Q: The target is an RNA-binding protein from an unclassified Burkholderia, possibly a single domain of it: MLLLQPVEDTVSDEDIQGFLSRYGFPPFVSIERMAGAGIRPAVLLGFHDLQPEALRTLQARIHHVFWNGHTIDAITVQHAWLSDYRDALS

The starting binder is a nanobody: EVQLVESGGGLVQTGGSLRLSCTASGSISSFDAMGWYRQVPGTQYELVAGIRSNGRTYYEDSVKGRFTISRDNAKNTLYLQMNSLKPEDTGMYYCAGKLRGSRYSSWGQGTQVTVSS

Predicted structure:
């Protein structure tokens, strides 16, 4: 998964997709919007069948790019997130 | 929407304990999942512990046996009991929650935990 920050809530899914496609990303298949008093607004994006090394290469193209009024931090997510946490019925 | 407010952070010596609290402006029983993240400046956010609506818990390997996540629906509060604290537990701790079926996660303001050697 890819974390982008800051991305304001007013930025549409389509705007994010357009930005990423200009840098060679495939379409994202999931989005979680992160907001709150102590964090800059962010998005967590999921991709179908994108290899980790390919994602890291693409991430490097956009990290620190100035877009939509902000310098974007792009981070590949290697840790568990609540959205990825699977309930086990054992 | 739903606001989360953390408290209970502070400065503690190695081996000490802290209990973090997270109070929600709405009912926490409606969250599909809640959890605690931590961040050391210059690093990624790390999910330390999580709890699902069915009571299933998650702990990061480095905190298993030392930290306990729990919630009190009557008080609308999520807790993190942190025991046997180490300097590497130092960071800003954020409470976060997701409503079932939501594309949003809500995060609190954070509470600083500093563990001195």
């Amino acid at each position: 998964m890819l974390l982008l920050q800051p991305v304001e809530d007013t930025v549409s899914d389509e705007d994010i997709q357009g930005f990423l496609s200009r840098y060679g990303f495939p379409p994202f298949v999931s989005i979680e919007r992160m907001a709150g008093a102590g964090i800059r607004p962010a998005v967590l994006l999921g991709f179908h069948d994108l290899q980790p090394e390919a994602l890291r290469t693409l991430q490097a193209r956009i990290h620190h790019v100035f877009w939509n009024g902000h310098t974007i931090d792009a981070i590949t997510v290697q840790h568990a997130w609540l959205s990825d946490y699977r309930d086990a019925l054992s | 929407e739903v606001q989360l407010v953390e408290s209970g952070g502070g400065l503690v010596q190695t081996g000490g304990s802290l209990r973090l609290s997270c109070t929600a402006s709405g009912s926490i029983s409606s969250f599909d999942a809640m959890g605690w993240y931590r961040q050391v400046p210059g690093t990624q956010y790390e999910l330390v512990a999580g709890i699902r609506s069915n009571g299933r818990t998650y702990y990061e390997d480095s905190v298993k046996g030392r930290f306990t996540i729990s919630r009190d629906n009557a008080k609308n509060t999520l807790y993190l009991q942190m025991n046997s604290l180490k300097p590497e537990d130092t960071g800003m701790y954020y409470c976060a929650g997701k409503l079932r079926g939501s594309r949003y996660s809500s995060w609190g303001q954070g509470t600083q935990v500093t563990v001195s050697s």

How does it sit?

A: Its structures and binding effects, however plausible, are predictions rather than measurements. With each chain numbered sequentially, binder residues 103 to 108, in CDR3 and the following framework, make backbone hydrogen bonds along target R33 to G38. Framework Y37 and L47 cover target W81 and L82, while CDR2 lies against target Y85.

Q: What about R to N at position 56 with R to F at position 103?

A: This candidate is predicted to bind far worse. Binder R56 had hydrogen bonded to the backbone of target A88, and binder R103 had formed a salt bridge with target D13. Phenylalanine cannot pair with that acid, which may matter, though no reliable pose emerges.

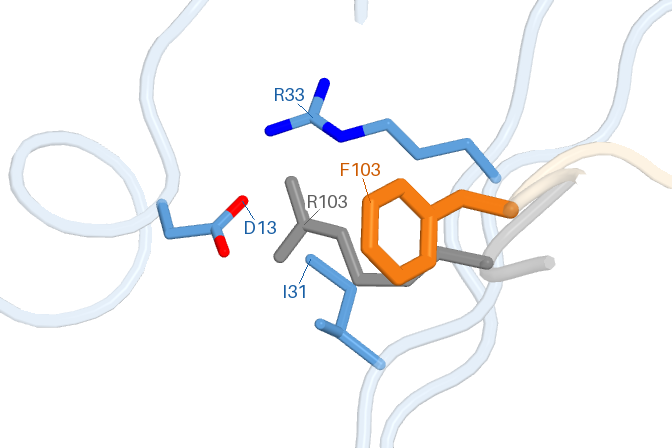
R to F at position 103, old side chain gray and new orange, with target D13, I31 and R33 in blue. In every panel, a dashed line is a polar contact in that particular model; the description keeps to bonds found in a majority of the models.

Q: T to I at position 57 with S to L at position 105?

A: These swaps are expected to hurt badly, leaving the placement uncertain. Binder T57 has no steady contact, so suspicion falls on binder S105, whose hydrogen bond to target E32 leucine cannot reproduce.

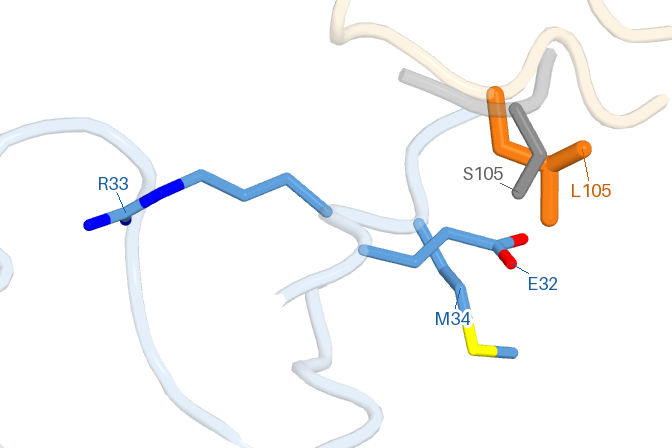
S to L at position 105, laid onto the earlier pose, with target E32, R33 and M34.

Q: T to I at position 57 with S to Y at position 105?

A: The modelled interface deteriorates sharply, with no trustworthy pose. Tyrosine keeps a hydroxyl, but its ring may be too large where the backbones pair.

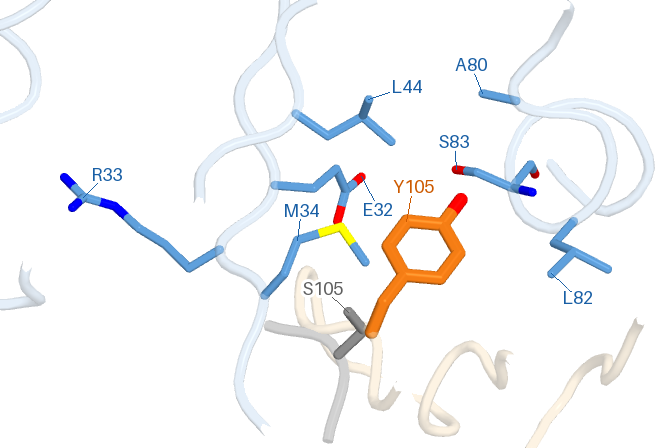
S to Y at position 105, with target E32, M34 and L82.

Q: Y to F at position 58 with Y to M at position 104?

A: The pair is computed to be unfavorable, and its contacts are unresolved. Phenylalanine retains the ring that rested on target A80 and Y85, but methionine gives up CDR3's hydrogen bond to target D9, a possible cost.

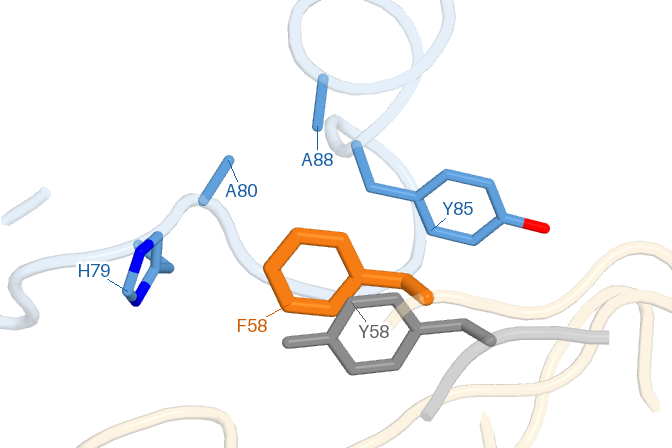
Y to F at position 58, with target A80 and Y85.

Q: G to W at position 35 with Y to I at position 58?

A: Predicted binding is far worse, without a dependable pose. Tryptophan may crowd target L82, which the CDR1 glycine only grazed, while isoleucine removes CDR2's flat ring from target A80 and Y85.

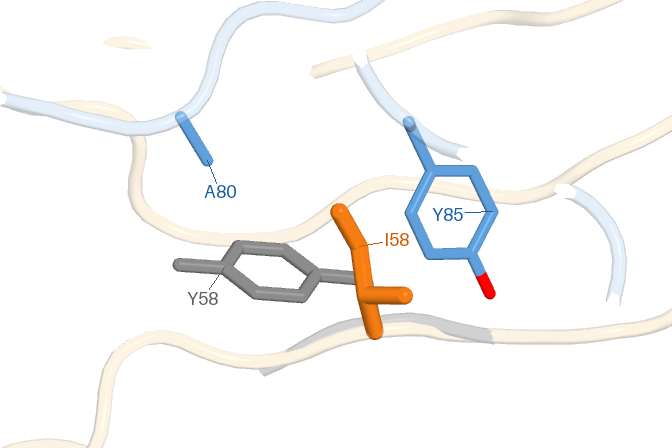
Y to I at position 58, laid onto the earlier pose, with target A80 and Y85.

Q: R to H at position 52 with Y to Q at position 104?

A: That is expected to hurt. The arginine bonded to the backbone of target Y85, and the tyrosine to target D9. Both replacements may fall short, though their placement is unclear.

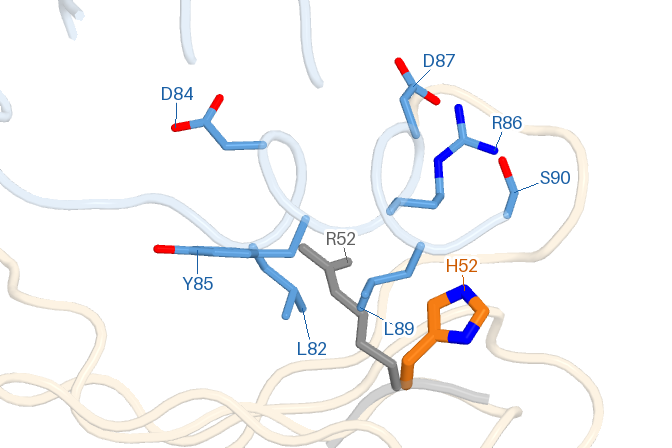
R to H at position 52, with target L82 and Y85.

Q: Y to G at position 104 with S to D at position 105?

A: This is computed to be strongly unfavorable, and no pose is convincing. Glycine removes the ring lying against target R33, and aspartate probably repels target E32.

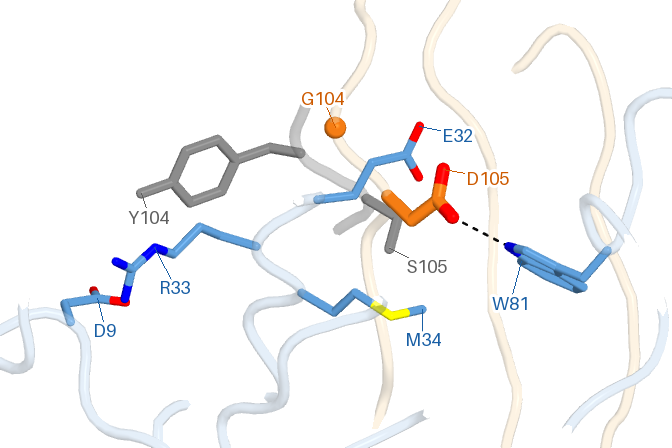
Y to G at position 104 and S to D at position 105, with target D9, E32 and R33.

Q: Y to K at position 58 with A to L at position 96?

A: The candidate is predicted to bind much worse. Lysine sacrifices aromatic packing against target A80 and Y85, and leucine enlarges a side chain near target L82. Without a reliable pose, the cause stays open.

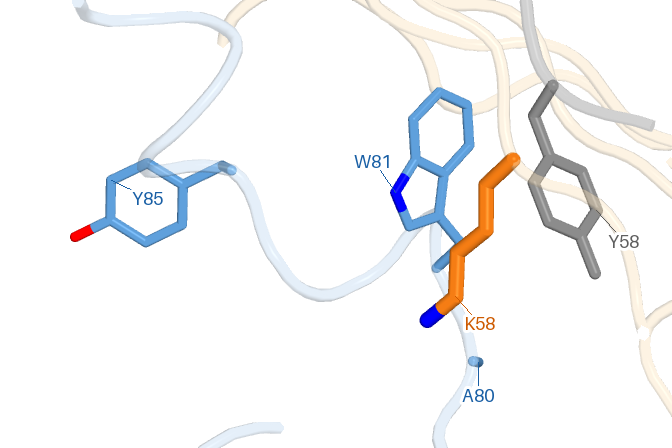
Y to K at position 58, with target A80, W81 and Y85.

Q: Y to R at position 58 with S to Y at position 105?

A: The modelled interface deteriorates severely, and the arrangement becomes uncertain. Losing either the ring beside target A80 or the compact hydrogen bond donor at target E32 could contribute.

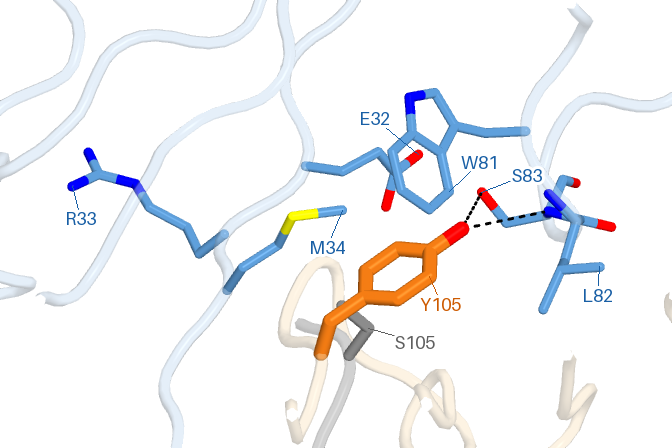
S to Y at position 105, with target E32, M34 and W81.

Q: Y to K at position 58 with A to Y at position 96?

A: These are expected to hurt. Binder K58 now lies against target W81, while binder Y96 hydrogen bonds to target E32 and touches target M34 and L82. But the pose shifts, and framework Y37 loses its hold on target L82, which may outweigh those gains.

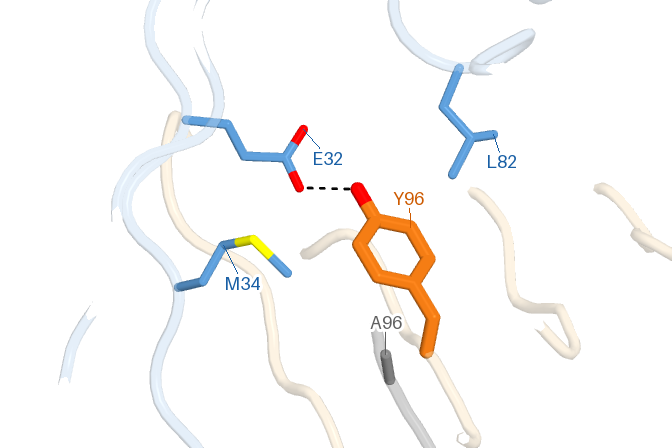
A to Y at position 96, with target E32, M34 and L82.

Q: N to G at position 54 with S to G at position 105?

A: The result is computed to be very unfavorable, with no settled pose. Binder N54 merely brushed target D87. Glycine at 105 cannot cause crowding, suggesting that serine's bond to target E32, or its lesser flexibility, matters.

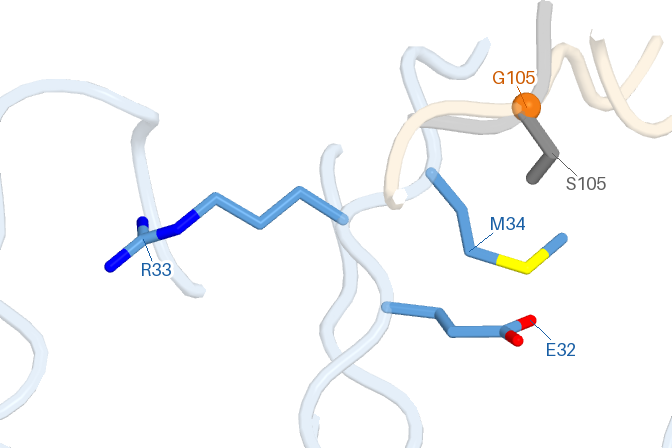
S to G at position 105, with target E32, R33 and M34.

Q: G to E at position 35 with S to I at position 105?

A: Binding is predicted to be far worse. The new contacts are unknown, but glutamate may bury a charge near target L82, and isoleucine has no hydroxyl for target E32.

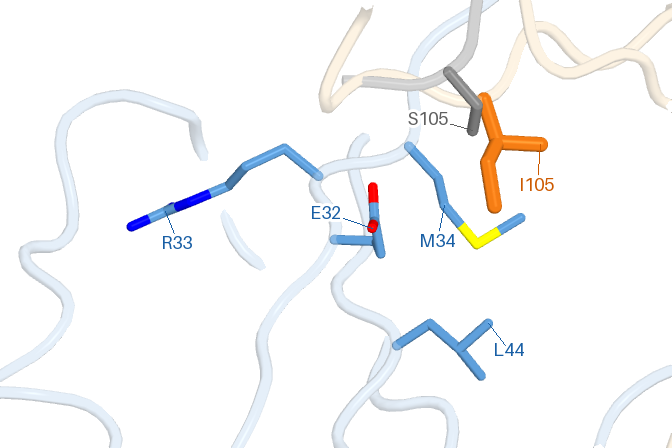
S to I at position 105, with target E32, R33 and M34.

Q: N to T at position 54 with Y to M at position 104?

A: The modelled interface deteriorates, so the start remains the working design. Binder T54 makes no lasting contact. Binder M104 still leans on target R33 but lacks the bond to target D9, suggesting that packing alone is insufficient there.

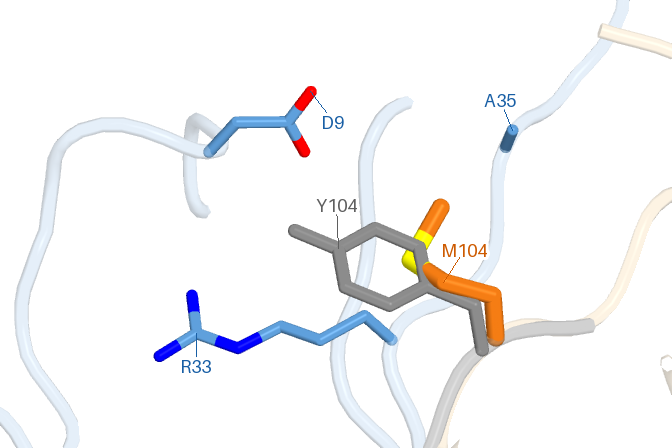
Y to M at position 104, with target D9, R33 and A35.

Q: R to Y at position 52 with Y to R at position 104?

A: This candidate is predicted to bind far better and becomes the working design. Binder R104 replaces the hydrogen bond to target D9 with a salt bridge, still resting on target R33. Binder Y52 bonds to the backbone of target L82 instead of Y85, and nestles among target L82, Y85 and L89. Binder D32 also gains a salt bridge to target R86. Charge pairing and aromatic packing may both contribute, as neither swap is tried alone.

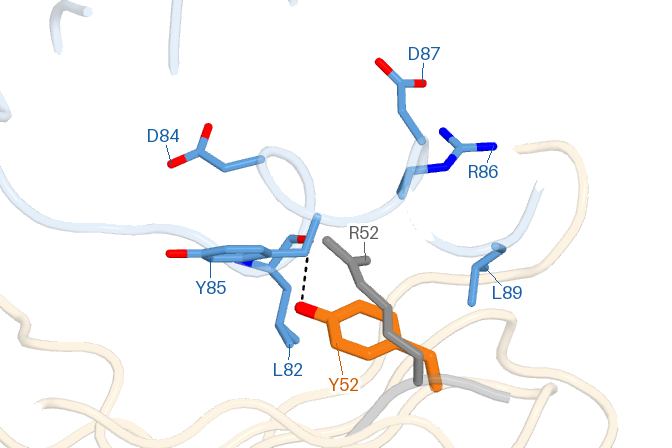
R to Y at position 52, with target L82, Y85 and L89.

Q: M to Q at position 34 with K to R at position 98?

A: Against the new working design, they are expected to hurt. Binder position 34 skims target L82 either way. Binder R98 touches target S83 but loses lysine's salt bridge to target E32, so keeping the charge apparently does not preserve the fit.

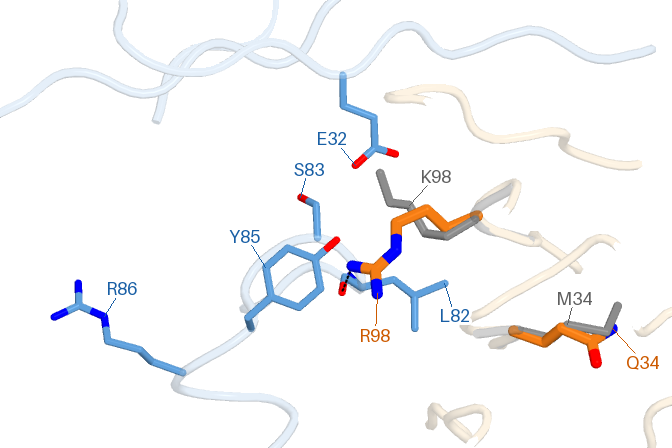
M to Q at position 34 and K to R at position 98, with target E32, L82 and S83.

Q: Y to E at position 52 with S to D at position 102?

A: The pair is computed to be highly unfavorable and cannot be placed reliably. Binder S102 hardly met target R86, whereas binder Y52 sat among largely hydrophobic side chains, probably poor surroundings for glutamate.

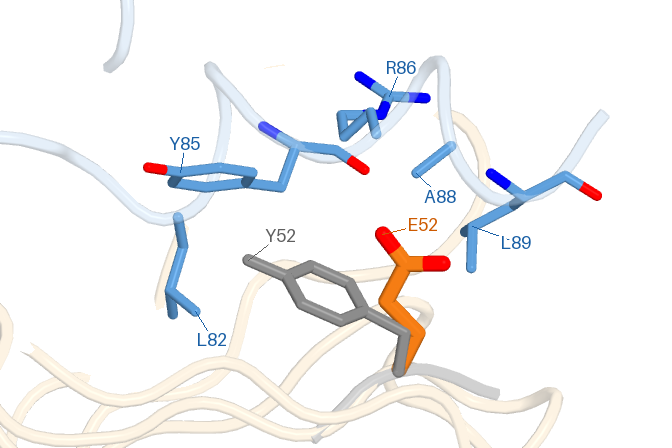
Y to E at position 52, laid onto the earlier pose, with target L82, Y85 and L89.

Q: S to G at position 105 with S to D at position 106?

A: The modelled interface deteriorates greatly, leaving no clear pose. Binder S106 only grazed target A35. Losing the hydrogen bond to target E32 is again plausible as a cause, though the added acid may contribute.

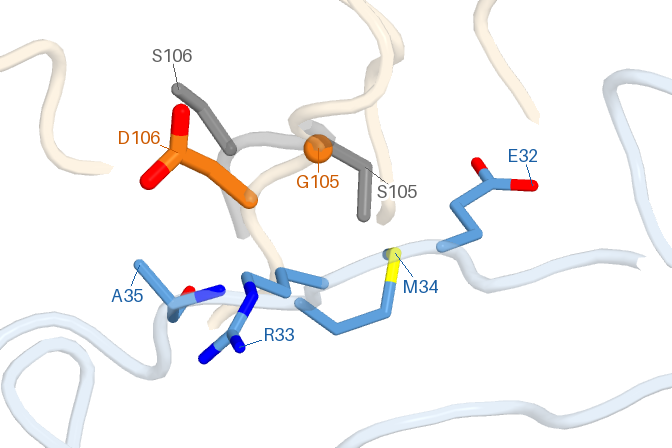
S to G at position 105 and S to D at position 106, with target E32 to A35.

Q: D to Y at position 32 with R to Y at position 104?

A: This is predicted to bind worse. Binder Y32 trades the salt bridge to target R86 for packing against target L89. Binder Y104 returns to a hydrogen bond with target D9, consistent with that acid preferring a charged partner.

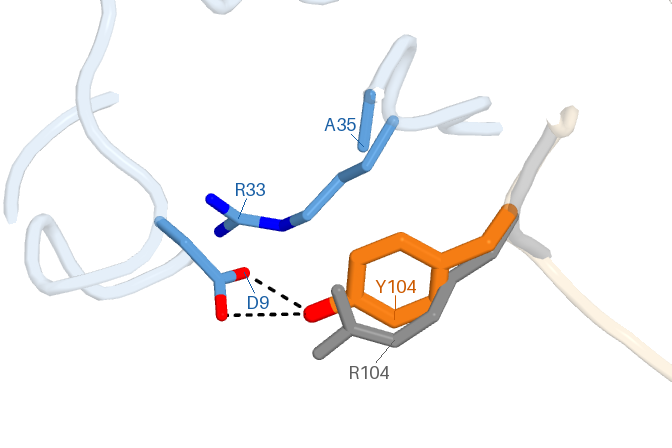
R to Y at position 104, with target D9, R33 and A35.

Q: D to S at position 32 with S to R at position 106?

A: These swaps are expected to help, and both enter the working design. Binder S32 gives up the salt bridge to target R86 and just brushes target D84, while binder R106 skims target A35 and G36. Binder K98 gains packing against target S83 and D84, but CDR2 loses some against target Y85 and L89. The contacts do not clearly explain the gain.

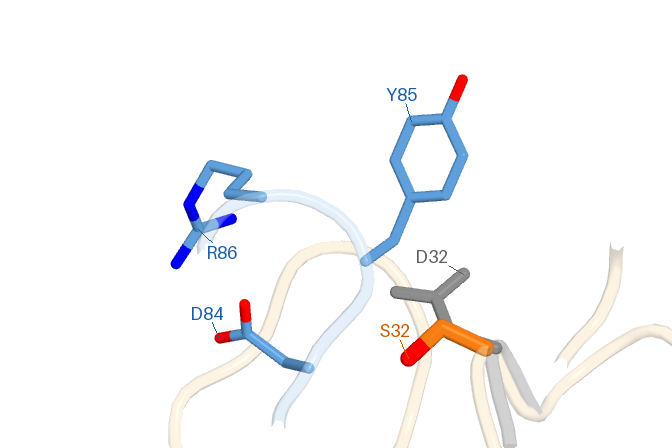
D to S at position 32, with target D84, Y85 and R86.

Q: Which design comes out best?

A: The one carrying S32, Y52, R104 and R106 is predicted to bind far better than the start, with a confidently modelled interface: EVQLVESGGGLVQTGGSLRLSCTASGSISSFSAMGWYRQVPGTQYELVAGIYSNGRTYYEDSVKGRFTISRDNAKNTLYLQMNSLKPEDTGMYYCAGKLRGSRRSRWGQGTQVTVSS

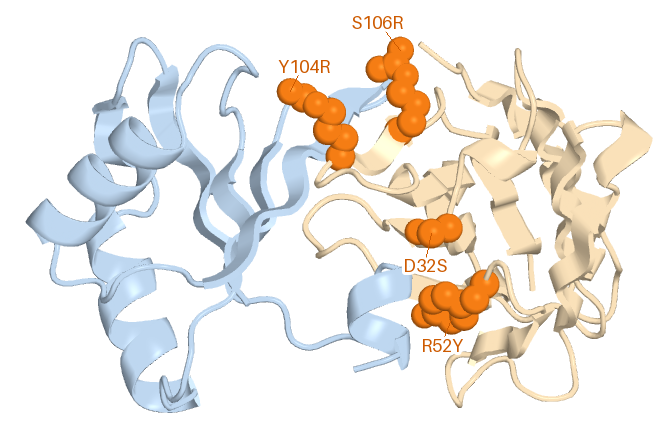
The final complex, target pale blue and binder pale orange, with side chains that differ from the start as orange spheres.

Q: What does this target want from a binder?

A: The predictions favor backbone pairing along target R33 to G38, with partners for the nearby acids: binder R103 for target D13, binder R104 for target D9, and binder K98 and small, polar S105 for target E32. They also favor hydrophobic cover over target A80 to L82, from CDR2 aromatics Y52 and Y58 and framework Y37, Y45, L47 and W107, though those framework residues are never varied.

They disfavor replacing binder S105 or Y58, enlarging binder G35, placing an acid at binder position 52, or leaving target D9 without a partner. Because every candidate carries two swaps, each single-position preference remains an inference.